The binder covered a patch of RlpA, an endolytic peptidoglycan transglycosylase from Hyphomicrobiales, made mostly of loops with a few strand residues alongside. That surface mixed aromatic and aliphatic side chains with several arginines and a lysine.

Target sequence: MTVAVGALALVQPVSPTLASGAAGTAKSAAASAQCGKASWYALTSRTASGEMANPNGMTAAHRTLPFGTMVKVTNLRNGKSVQVRINDRGPFVKGRVIDVTKAAAAKIGFVNSGITSVKVEIVGKGSGKLRGYECS

Starting design, a helical minibinder of 71 residues: MPKELEYYFKKNMKKVDKLLEKEDDDELEEIIEKGKNSELGKFFEKNGLISEDMHENRRQLLYILIYVIIQ

Folding the sequences together gives this model.
Amino acid sequence: MTVAVGALALVQPVSPTLASGAAGTAKSAAASAQCGKASWYALTSRTASGEMANPNGMTAAHRTLPFGTMVKVTNLRNGKSVQVRINDRGPFVKGRVIDVTKAAAAKIGFVNSGITSVKVEIVGKGSGKLRGYECS
Amino acid sequence: MPKELEYYFKKNMKKVDKLLEKEDDDELEEIIEKGKNSELGKFFEKNGLISEDMHENRRQLLYILIYVIIQ
């Protein structure tokens, strides 16, 4: 029973079919990175993955990456980076690609600014893909 | 996330994720508005299951869930 089909939306496509041609280019590796804004949060309530948020942990919210995916987040303002595990969903605002815990923001130096420009890269062999918000 | 909603979220998470994978910001914004303006969305707000003091990520995710439920 493949009700999933209903999401014709499929985008399934992700099917980039729609734009299939462009996707196959040498930018495959770059497709594993997003650039955009990050903010941080200090929530302690249950995340979308079901685990409790811990502001002292090294975790983050991402819109699409599978829970458990490890990413490297680089603060483009100062070049510092940190690895975080995706355990939540969001942000859902244009231009913001990731929200990290307070501890992660402290590690890469943007607690006081609240927001910074970042590069997000998948670490390891996970099955996730990053799309949109390509780095120039 | 309200504990009362965990069941519905777990039940529909795959559909939510599939919708999110489309990565269409304009469509997503529209989906969130449809969830918010639906009768179920207004019911959640009236009964405190979604509130203004909730983190933005959580409110928006709940509206996406509502959209999926009412399809």

None of these binders was made or assayed, so every structure and binding effect here is a prediction.

At the start, binder helices 1, 2 and 4 all reached target Phe92, while acidic binder residues paired with the surrounding positive charges. Each variant was built on the best design so far, called the baseline, and compared with it. Substitutions always refer to the binder.

## Variant 1

Phe9→Tyr/Asn57→Tyr/Ile64→Ser changed three interface residues. Phe9 had rested on target Ala48 and Ile64 on target Phe92, while Asn57 had touched target Pro91 and hydrogen-bonded to Asp99. The variant was predicted to bind far less tightly than the baseline.

It could not be placed reliably on the target. Crowding at position 57 or lost hydrophobic contact at 64 might have contributed, but the effects could not be separated.

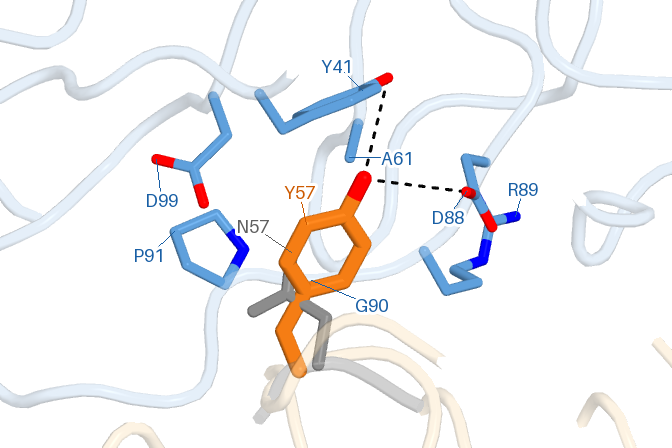
Asn57→Tyr near target Tyr41, Pro91 and Asp99, with the old side chain gray, the new one orange and target residues blue. Only one of the repeated predictions is pictured each time, with dashes for its possible hydrogen bonds; only those that persist from model to model count as bonds in the text.

## Variant 2

Glu56→Val/Leu61→Phe replaced a glutamate paired with target Arg96 and a leucine lying against target Arg89 and Phe92. The computed affinity declined sharply.

The binder shifted: Val56 only grazed target Leu43, Phe61 kept Phe92 but not Arg89, and binder Leu28 came off Phe92. The missing salt bridge and the bulkier ring were both plausible causes.

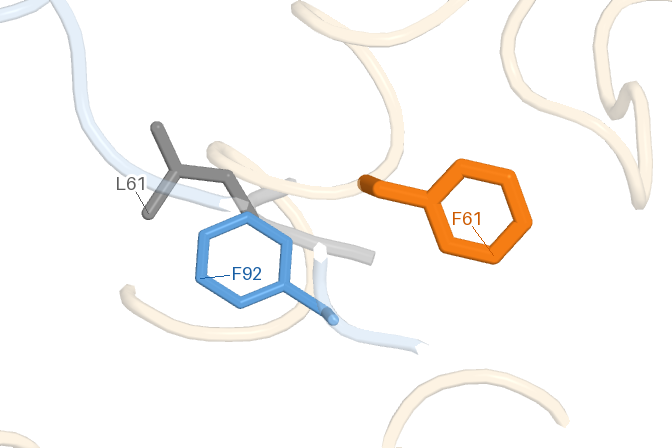
Leu61→Phe beside target Phe92, with the old binder overlaid on the new pose.

## Variant 3

Glu56→Ile changed only the helix 4 residue that formed the salt bridge to target Arg96. The predicted verdict was much worse binding.

No dependable binding mode emerged. Isoleucine offers nothing to an arginine's charge, which suggested that a branched hydrophobic residue was a poor match for this polar spot, consistent with the valine in variant 2.

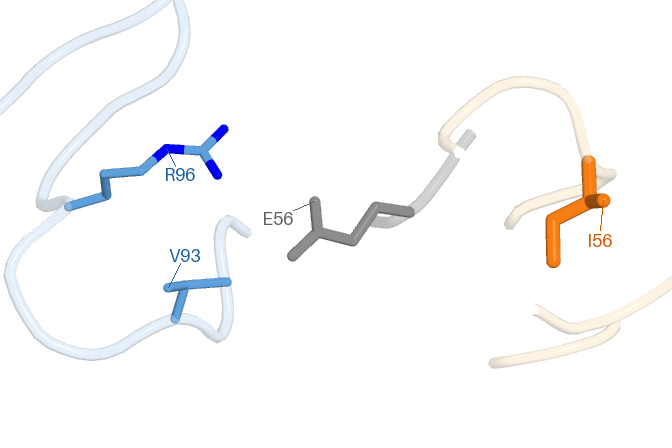
Glu56→Ile near target Val93 and Arg96, with the variant overlaid on the earlier pose.

## Variant 4

Before Asp17→Ala/Glu23→Trp/Leu61→Ile, Asp17 had formed a salt bridge with target Arg89, Glu23 had touched target Arg131, and Leu61 had contacted both Arg89 and Phe92. Modelled binding deteriorated.

In a shifted pose, Ala17 just brushed target Thr64, Trp23 found no lasting partner, and Ile61 reached only Phe92. Binder Asp25 gained a hydrogen bond to the backbone of target Gly95, which may have been too little to offset letting go of Arg89.

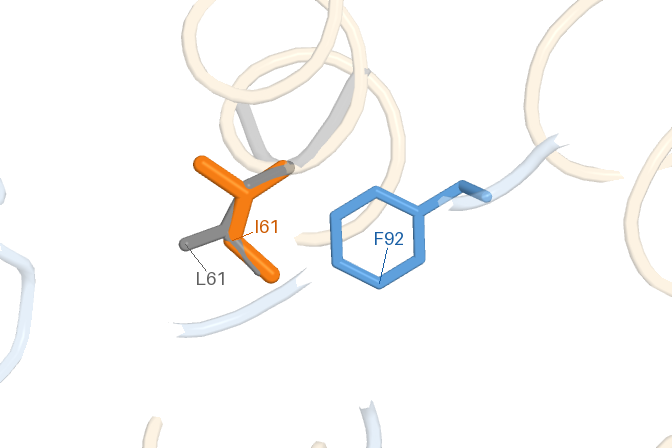
Leu61→Ile beside target Phe92, with the old binder overlaid on the new pose.

## Variant 5

Lys18→Met/Asn57→Asp/Gln60→Tyr altered a lysine with no stable target contact, the asparagine bonded to target Asp99, and a glutamine on target Phe92. The variant was expected to fall short of the baseline.

Met18 stayed unengaged and Tyr60 stayed on Phe92. Asp57 gained a hydrogen bond to the Phe92 backbone and a salt bridge to target Arg96, but sat close to the negative Asp99, and binder Glu56 lost its own bridge to Arg96. Binder Leu28 and His55 also lost contacts. Charge repulsion was a reasonable suspect, though it was not isolated.

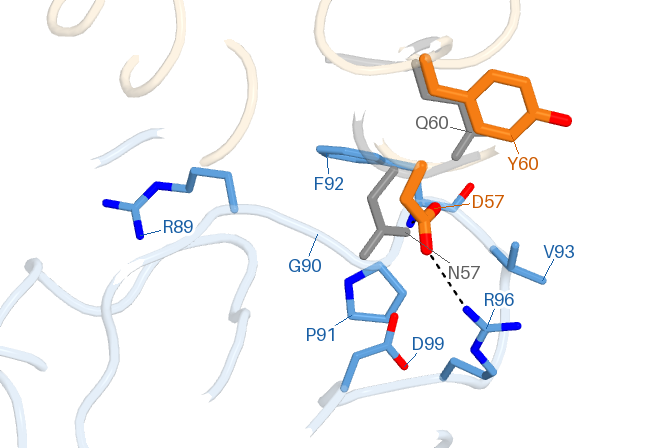
Asn57→Asp/Gln60→Tyr among target Pro91, Phe92, Arg96 and Asp99.

## Variant 6

Asn57→His changed just the residue that met target Pro91 and Asp99. In the calculations, it appeared to compromise binding.

His57 kept both partners, including the hydrogen bond, and added target Tyr41. The contacts therefore did not explain the decline, although the larger ring may have fitted less comfortably.

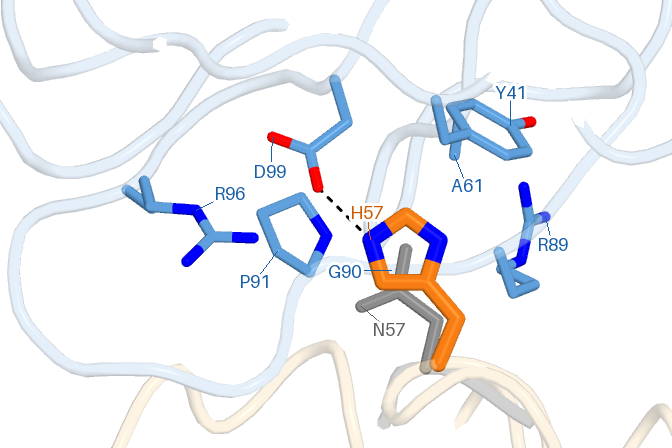
Asn57→His among target Tyr41, Pro91 and Asp99.

## Variant 7

Met13→Asp/Leu20→Val changed two helix 1 residues, which had lain against target Phe67 and Phe92, respectively. The modelled complex held together far less tightly than the baseline.

The binder's position became uncertain. Putting a charge beside one aromatic ring and shortening the side chain beside the other probably weakened hydrophobic packing, with the share of each unknown.

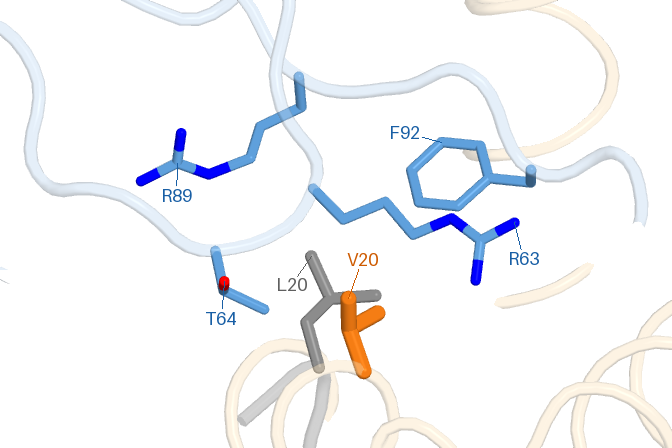
Leu20→Val near target Arg63, Thr64, Arg89 and Phe92.

## Variant 8

Met13→Tyr/Asn57→Ser replaced the methionine on target Phe67 and the asparagine at target Pro91 and Asp99. Predicted affinity fell steeply.

Tyr13 made no persistent contact, and Ser57 touched target Phe92 in place of the earlier partners. Binder Glu56 lost its salt bridge, and binder Lys3 came near the similarly charged target Arg46. Serine may have been too short to reach Asp99, though the tyrosine could also have contributed.

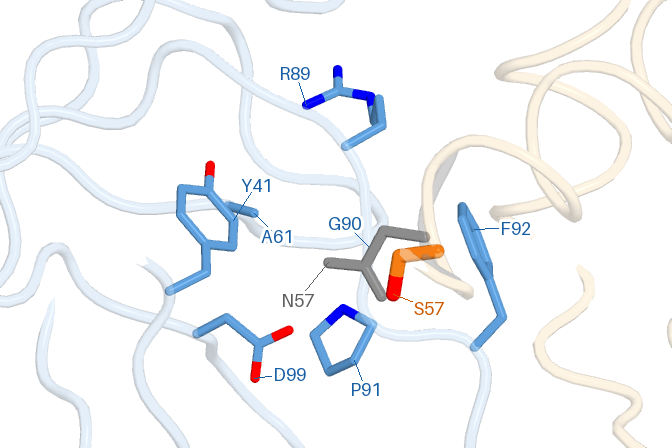
Asn57→Ser near target Pro91, Phe92 and Asp99.

## Variant 9

Gln60→Leu exchanged a helix 4 residue that leaned on target Phe92. The prediction came out better, and this variant became the baseline.

Leu60 lay against the same ring, while binder Glu23 lost contact with target Arg131. A nonpolar side chain presumably complemented the phenyl ring better than the amide had.

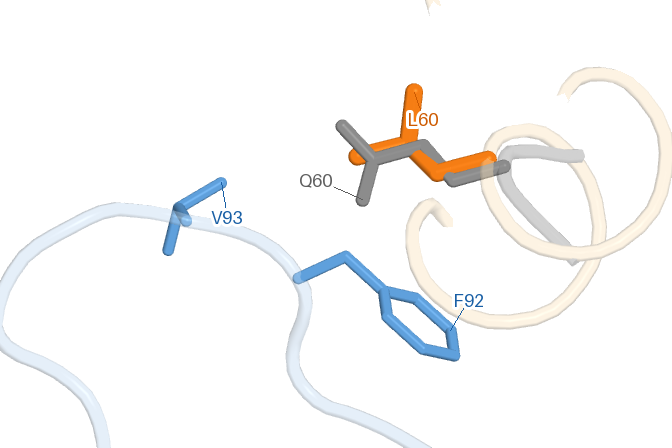
Gln60→Leu beside target Phe92 and Val93.

## Variant 10

Leu20→Ile/Asp26→Thr/Leu60→Ile introduced three beta-branched residues. Both leucines had touched target Phe92, Leu20 had also reached target Arg63, and Asp26 had paired with target Lys94. Computed binding weakened.

Both isoleucines kept Phe92, and Ile20 also touched target Arg89 and hydrogen-bonded to Arg63 through its own backbone. However, Thr26 disengaged, binder Asp25 lost target Lys94 and Tyr133, and binder Leu28 lost Phe92. This loosening of helix 2 was a likely cause.

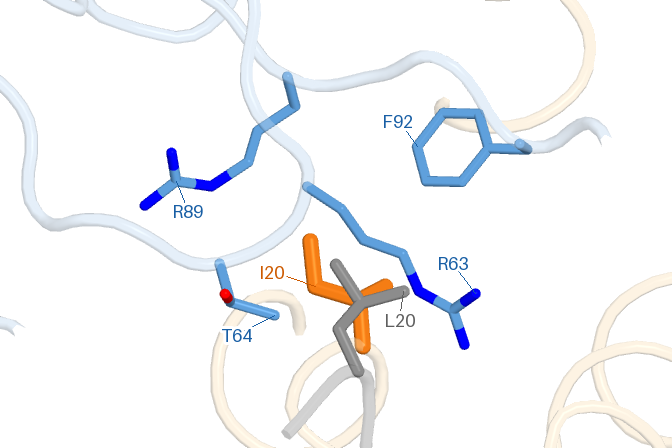
Leu20→Ile among target Arg63, Thr64, Arg89 and Phe92.

## Variant 11

Leu60→Lys put a charged residue where leucine had met target Phe92. Given this substitution, the variant was expected to bind less well than the baseline.

Lys60 still lay against Phe92 and added a hydrogen bond to its backbone. That bond perhaps failed to repay the cost of drawing a charge partly out of water near an already positive surface.

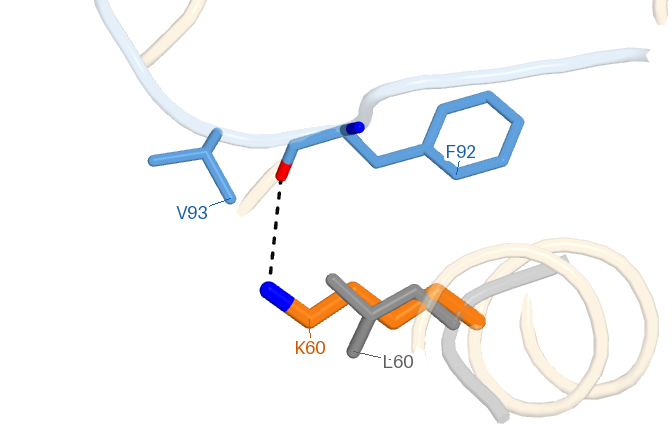
Leu60→Lys beside target Phe92 and Val93.

## Variant 12

Asn57→Ser/Leu61→Gln/Tyr67→Phe lay entirely within helix 4. Asn57 had bonded to target Asp99, Leu61 had touched target Arg89 and Phe92, and Tyr67 had lacked a regular partner. In the models, the combination appeared to damage binding severely.

There was no trustworthy pose to inspect. Shortening residue 57 and making residue 61 polar seemed likelier causes than the change at 67, since both had been at the interface.

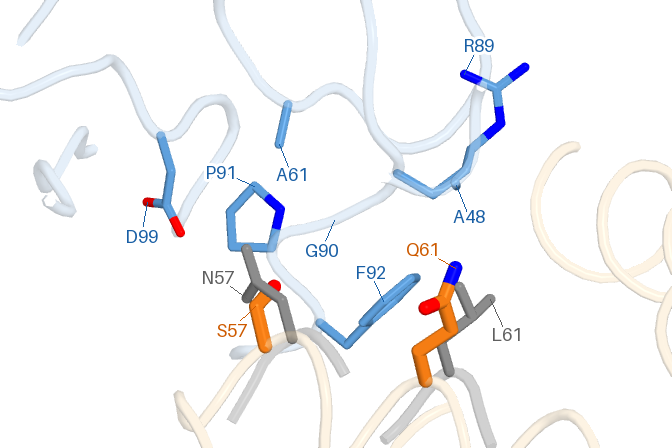
Asn57→Ser/Leu61→Gln near target Arg89, Pro91, Phe92 and Asp99.

## Variant 13

Asp24→Ser/Arg58→Gln/Leu60→Lys changed a loop aspartate with no consistent target contact, an arginine bonded to target Asp88 and the Arg46 backbone, and the leucine on target Phe92. The variant was predicted to bind more tightly than the baseline, and all three substitutions were carried forward.

Gln58 gave up the Asp88 salt bridge but kept the backbone hydrogen bond, added another to target Ser45 and touched target Leu43. Lys60 behaved as in variant 11, Ser24 stayed unengaged, and binder Leu28 left Phe92.

Because Leu60→Lys alone had been unfavorable, the gain presumably came from the other substitutions or from the combination. Neutral glutamine may have suited the loop around Arg46 better than a second arginine did.

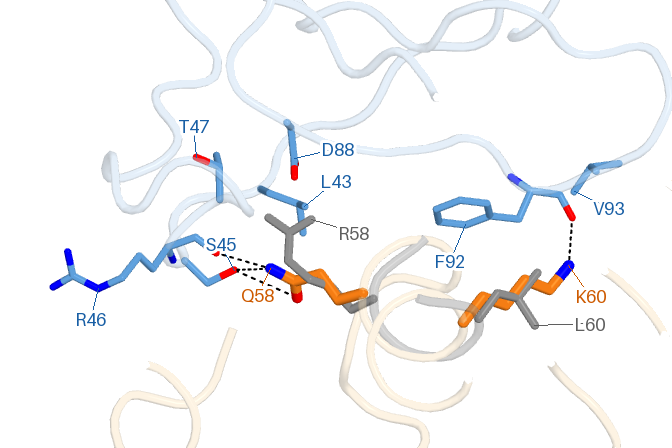
Arg58→Gln/Leu60→Lys with target Leu43, Ser45, Arg46, Asp88 and Phe92.

## Variant 14

Glu21→Ala trimmed a helix 1 residue that now touched target Thr64 and formed a salt bridge with target Arg131. Predicted affinity held about steady, and the baseline was kept.

Ala21 hydrogen-bonded to Arg131 through its own backbone, while binder Gln58 lost its bond to the target Arg46 backbone. The salt bridge apparently contributed little overall, as is common for ion pairs exposed to water.

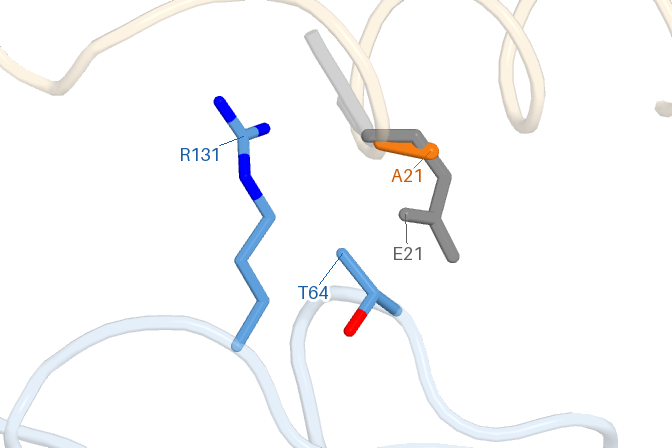
Glu21→Ala beside target Thr64 and Arg131.

## Variant 15

Asp25→Phe/Lys60→Glu/Leu61→His involved helices 2 and 4. Asp25 had paired with target Arg63, touched Lys94 and hydrogen-bonded to Tyr133. Lys60 and Leu61 had both met target Phe92, with Leu61 also on Arg89. The computed result was worse binding.

Phe25 spread across target Arg63, Phe92, Val93, Lys94 and Tyr133, but without the polar bonds. Glu60 and His61 preserved the packing, though the hydrogen bond from position 60 disappeared, and binder Met1 and Leu28 lost contacts. Broader packing seemingly did not replace specific polar interactions.

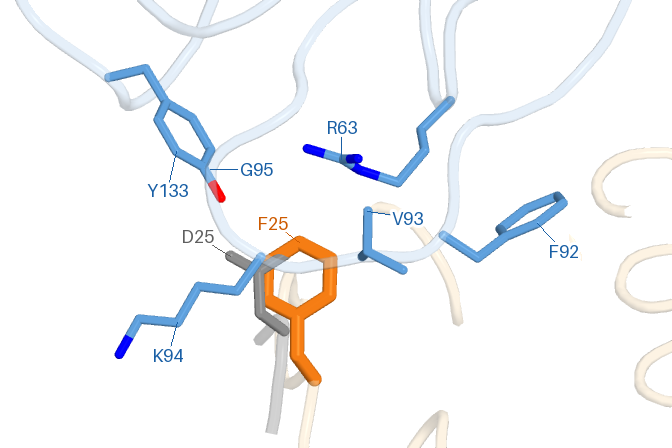
Asp25→Phe among target Arg63, Phe92, Val93, Lys94 and Tyr133.

## Variant 16

Glu21→Arg reversed the charge of the residue next to target Thr64 and Arg131. Modelled binding remained comparable, so Glu21 stayed.

Arg21 kept the Thr64 contact without the salt bridge. Together with the alanine result, this suggested that charge mattered little here.

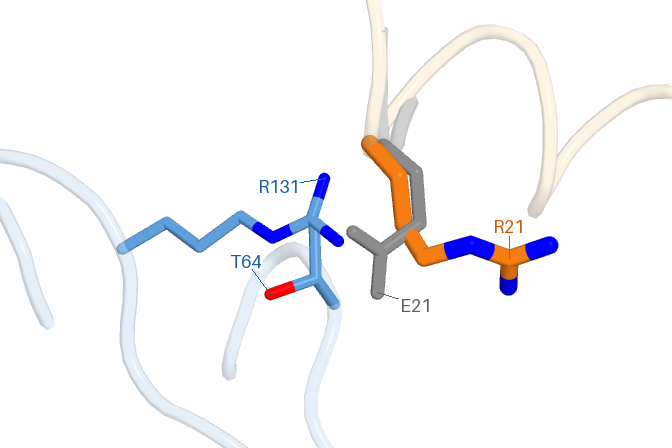
Glu21→Arg beside target Thr64 and Arg131.

## Variant 17

Tyr8→Leu/Phe9→Tyr changed neighbors in helix 1, neither of which consistently touched the target in the baseline. The variant was expected to surpass the baseline, and it took over that role.

Tyr9 settled on target Ala48, while Leu8 made no lasting contact. The tyrosine may have seated the helix better, or leucine may have stabilized it, and neither was tried alone. Phe9→Tyr had also appeared in variant 1, so a poor combination had not ruled out each of its members.

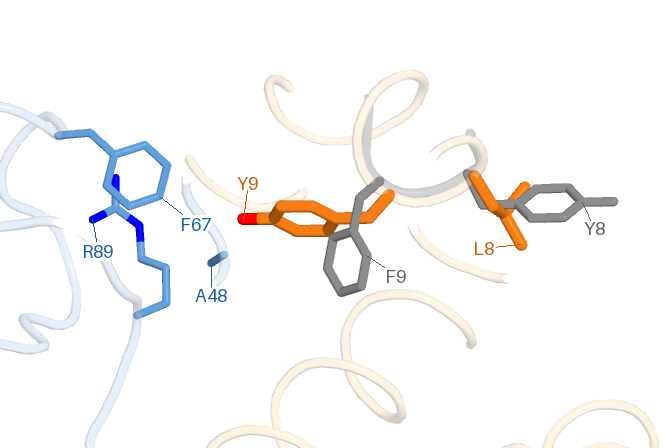
Tyr8→Leu/Phe9→Tyr near target Ala48, Phe67 and Arg89.

## Variant 18

Met1→His replaced the first residue, whose backbone had hydrogen-bonded to that of target Arg46. The substitution appeared to reduce predicted binding and was not kept.

His1 had no stable partner, and binder Tyr9 traded target Ala48 for contact with Phe67 and a hydrogen bond to Arg89. Although histidine could make the same backbone bond, the side chain may have influenced where the terminus lay.

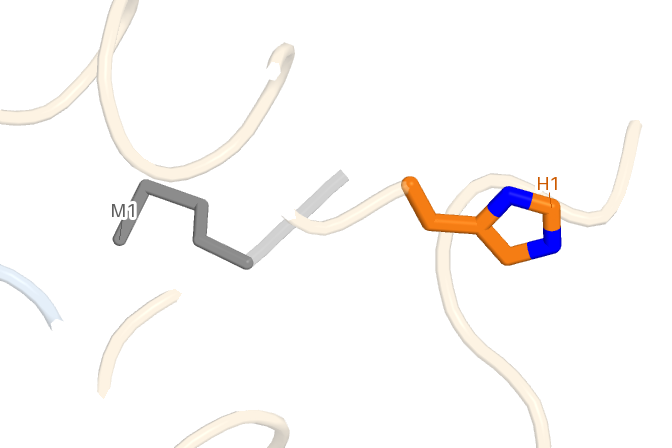
Met1→His with the old binder overlaid on the new pose and no target residue near enough to draw.

## The final design and the target's preferences

The best design was variant 17, predicted to bind far better than the start and with a confidently modelled interface. It carried Tyr8→Leu/Phe9→Tyr/Asp24→Ser/Arg58→Gln/Gln60→Lys, the last by way of leucine.

Final sequence: MPKELEYLYKKNMKKVDKLLEKESDDELEEIIEKGKNSELGKFFEKNGLISEDMHENQRKLLYILIYVIIQ

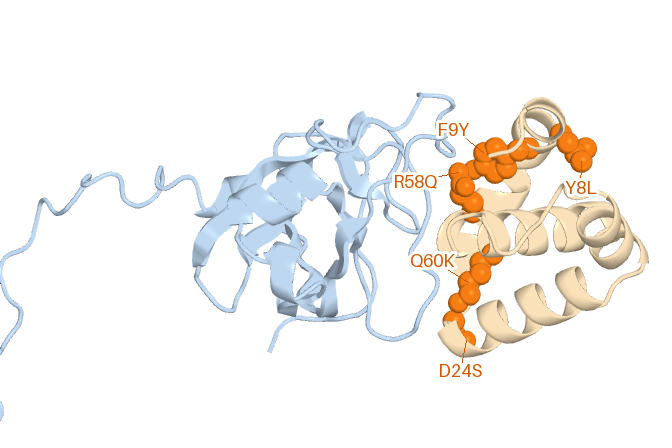
The final complex, with the target pale blue, the binder pale orange and side chains that differ from the start as orange spheres.

The predictions favored an aliphatic cluster of binder Leu20, Leu61 and Ile64 around target Phe92. Around it, binder Glu6, Asp17, Asp25 and Asp26 paired with target Arg46, Arg89, Arg63 and Lys94, respectively. Every variant that disturbed either set fared worse, though always with several substitutions at once, and Glu6 was never varied.

On helix 4, the models preferred glutamate at 56, although its salt bridge was absent from the final interface, and the small neutral amide of Asn57 facing target Asp99. Leucine beat both glutamine and lysine at 60 in direct comparisons, with lysine succeeding only alongside Ser24 and Gln58. Near target Ser45, Arg46 and Ala48, the favored binder residues were Met1, Tyr9 and Gln58, the latter two supported only in combinations. Binder position 21 tolerated both truncation and charge reversal.

The predictions argued against branched hydrophobic residues at 56, a change of size or charge at 57, shrinking or polarizing the aliphatic cluster, and trading the acids of helix 2 for uncharged side chains.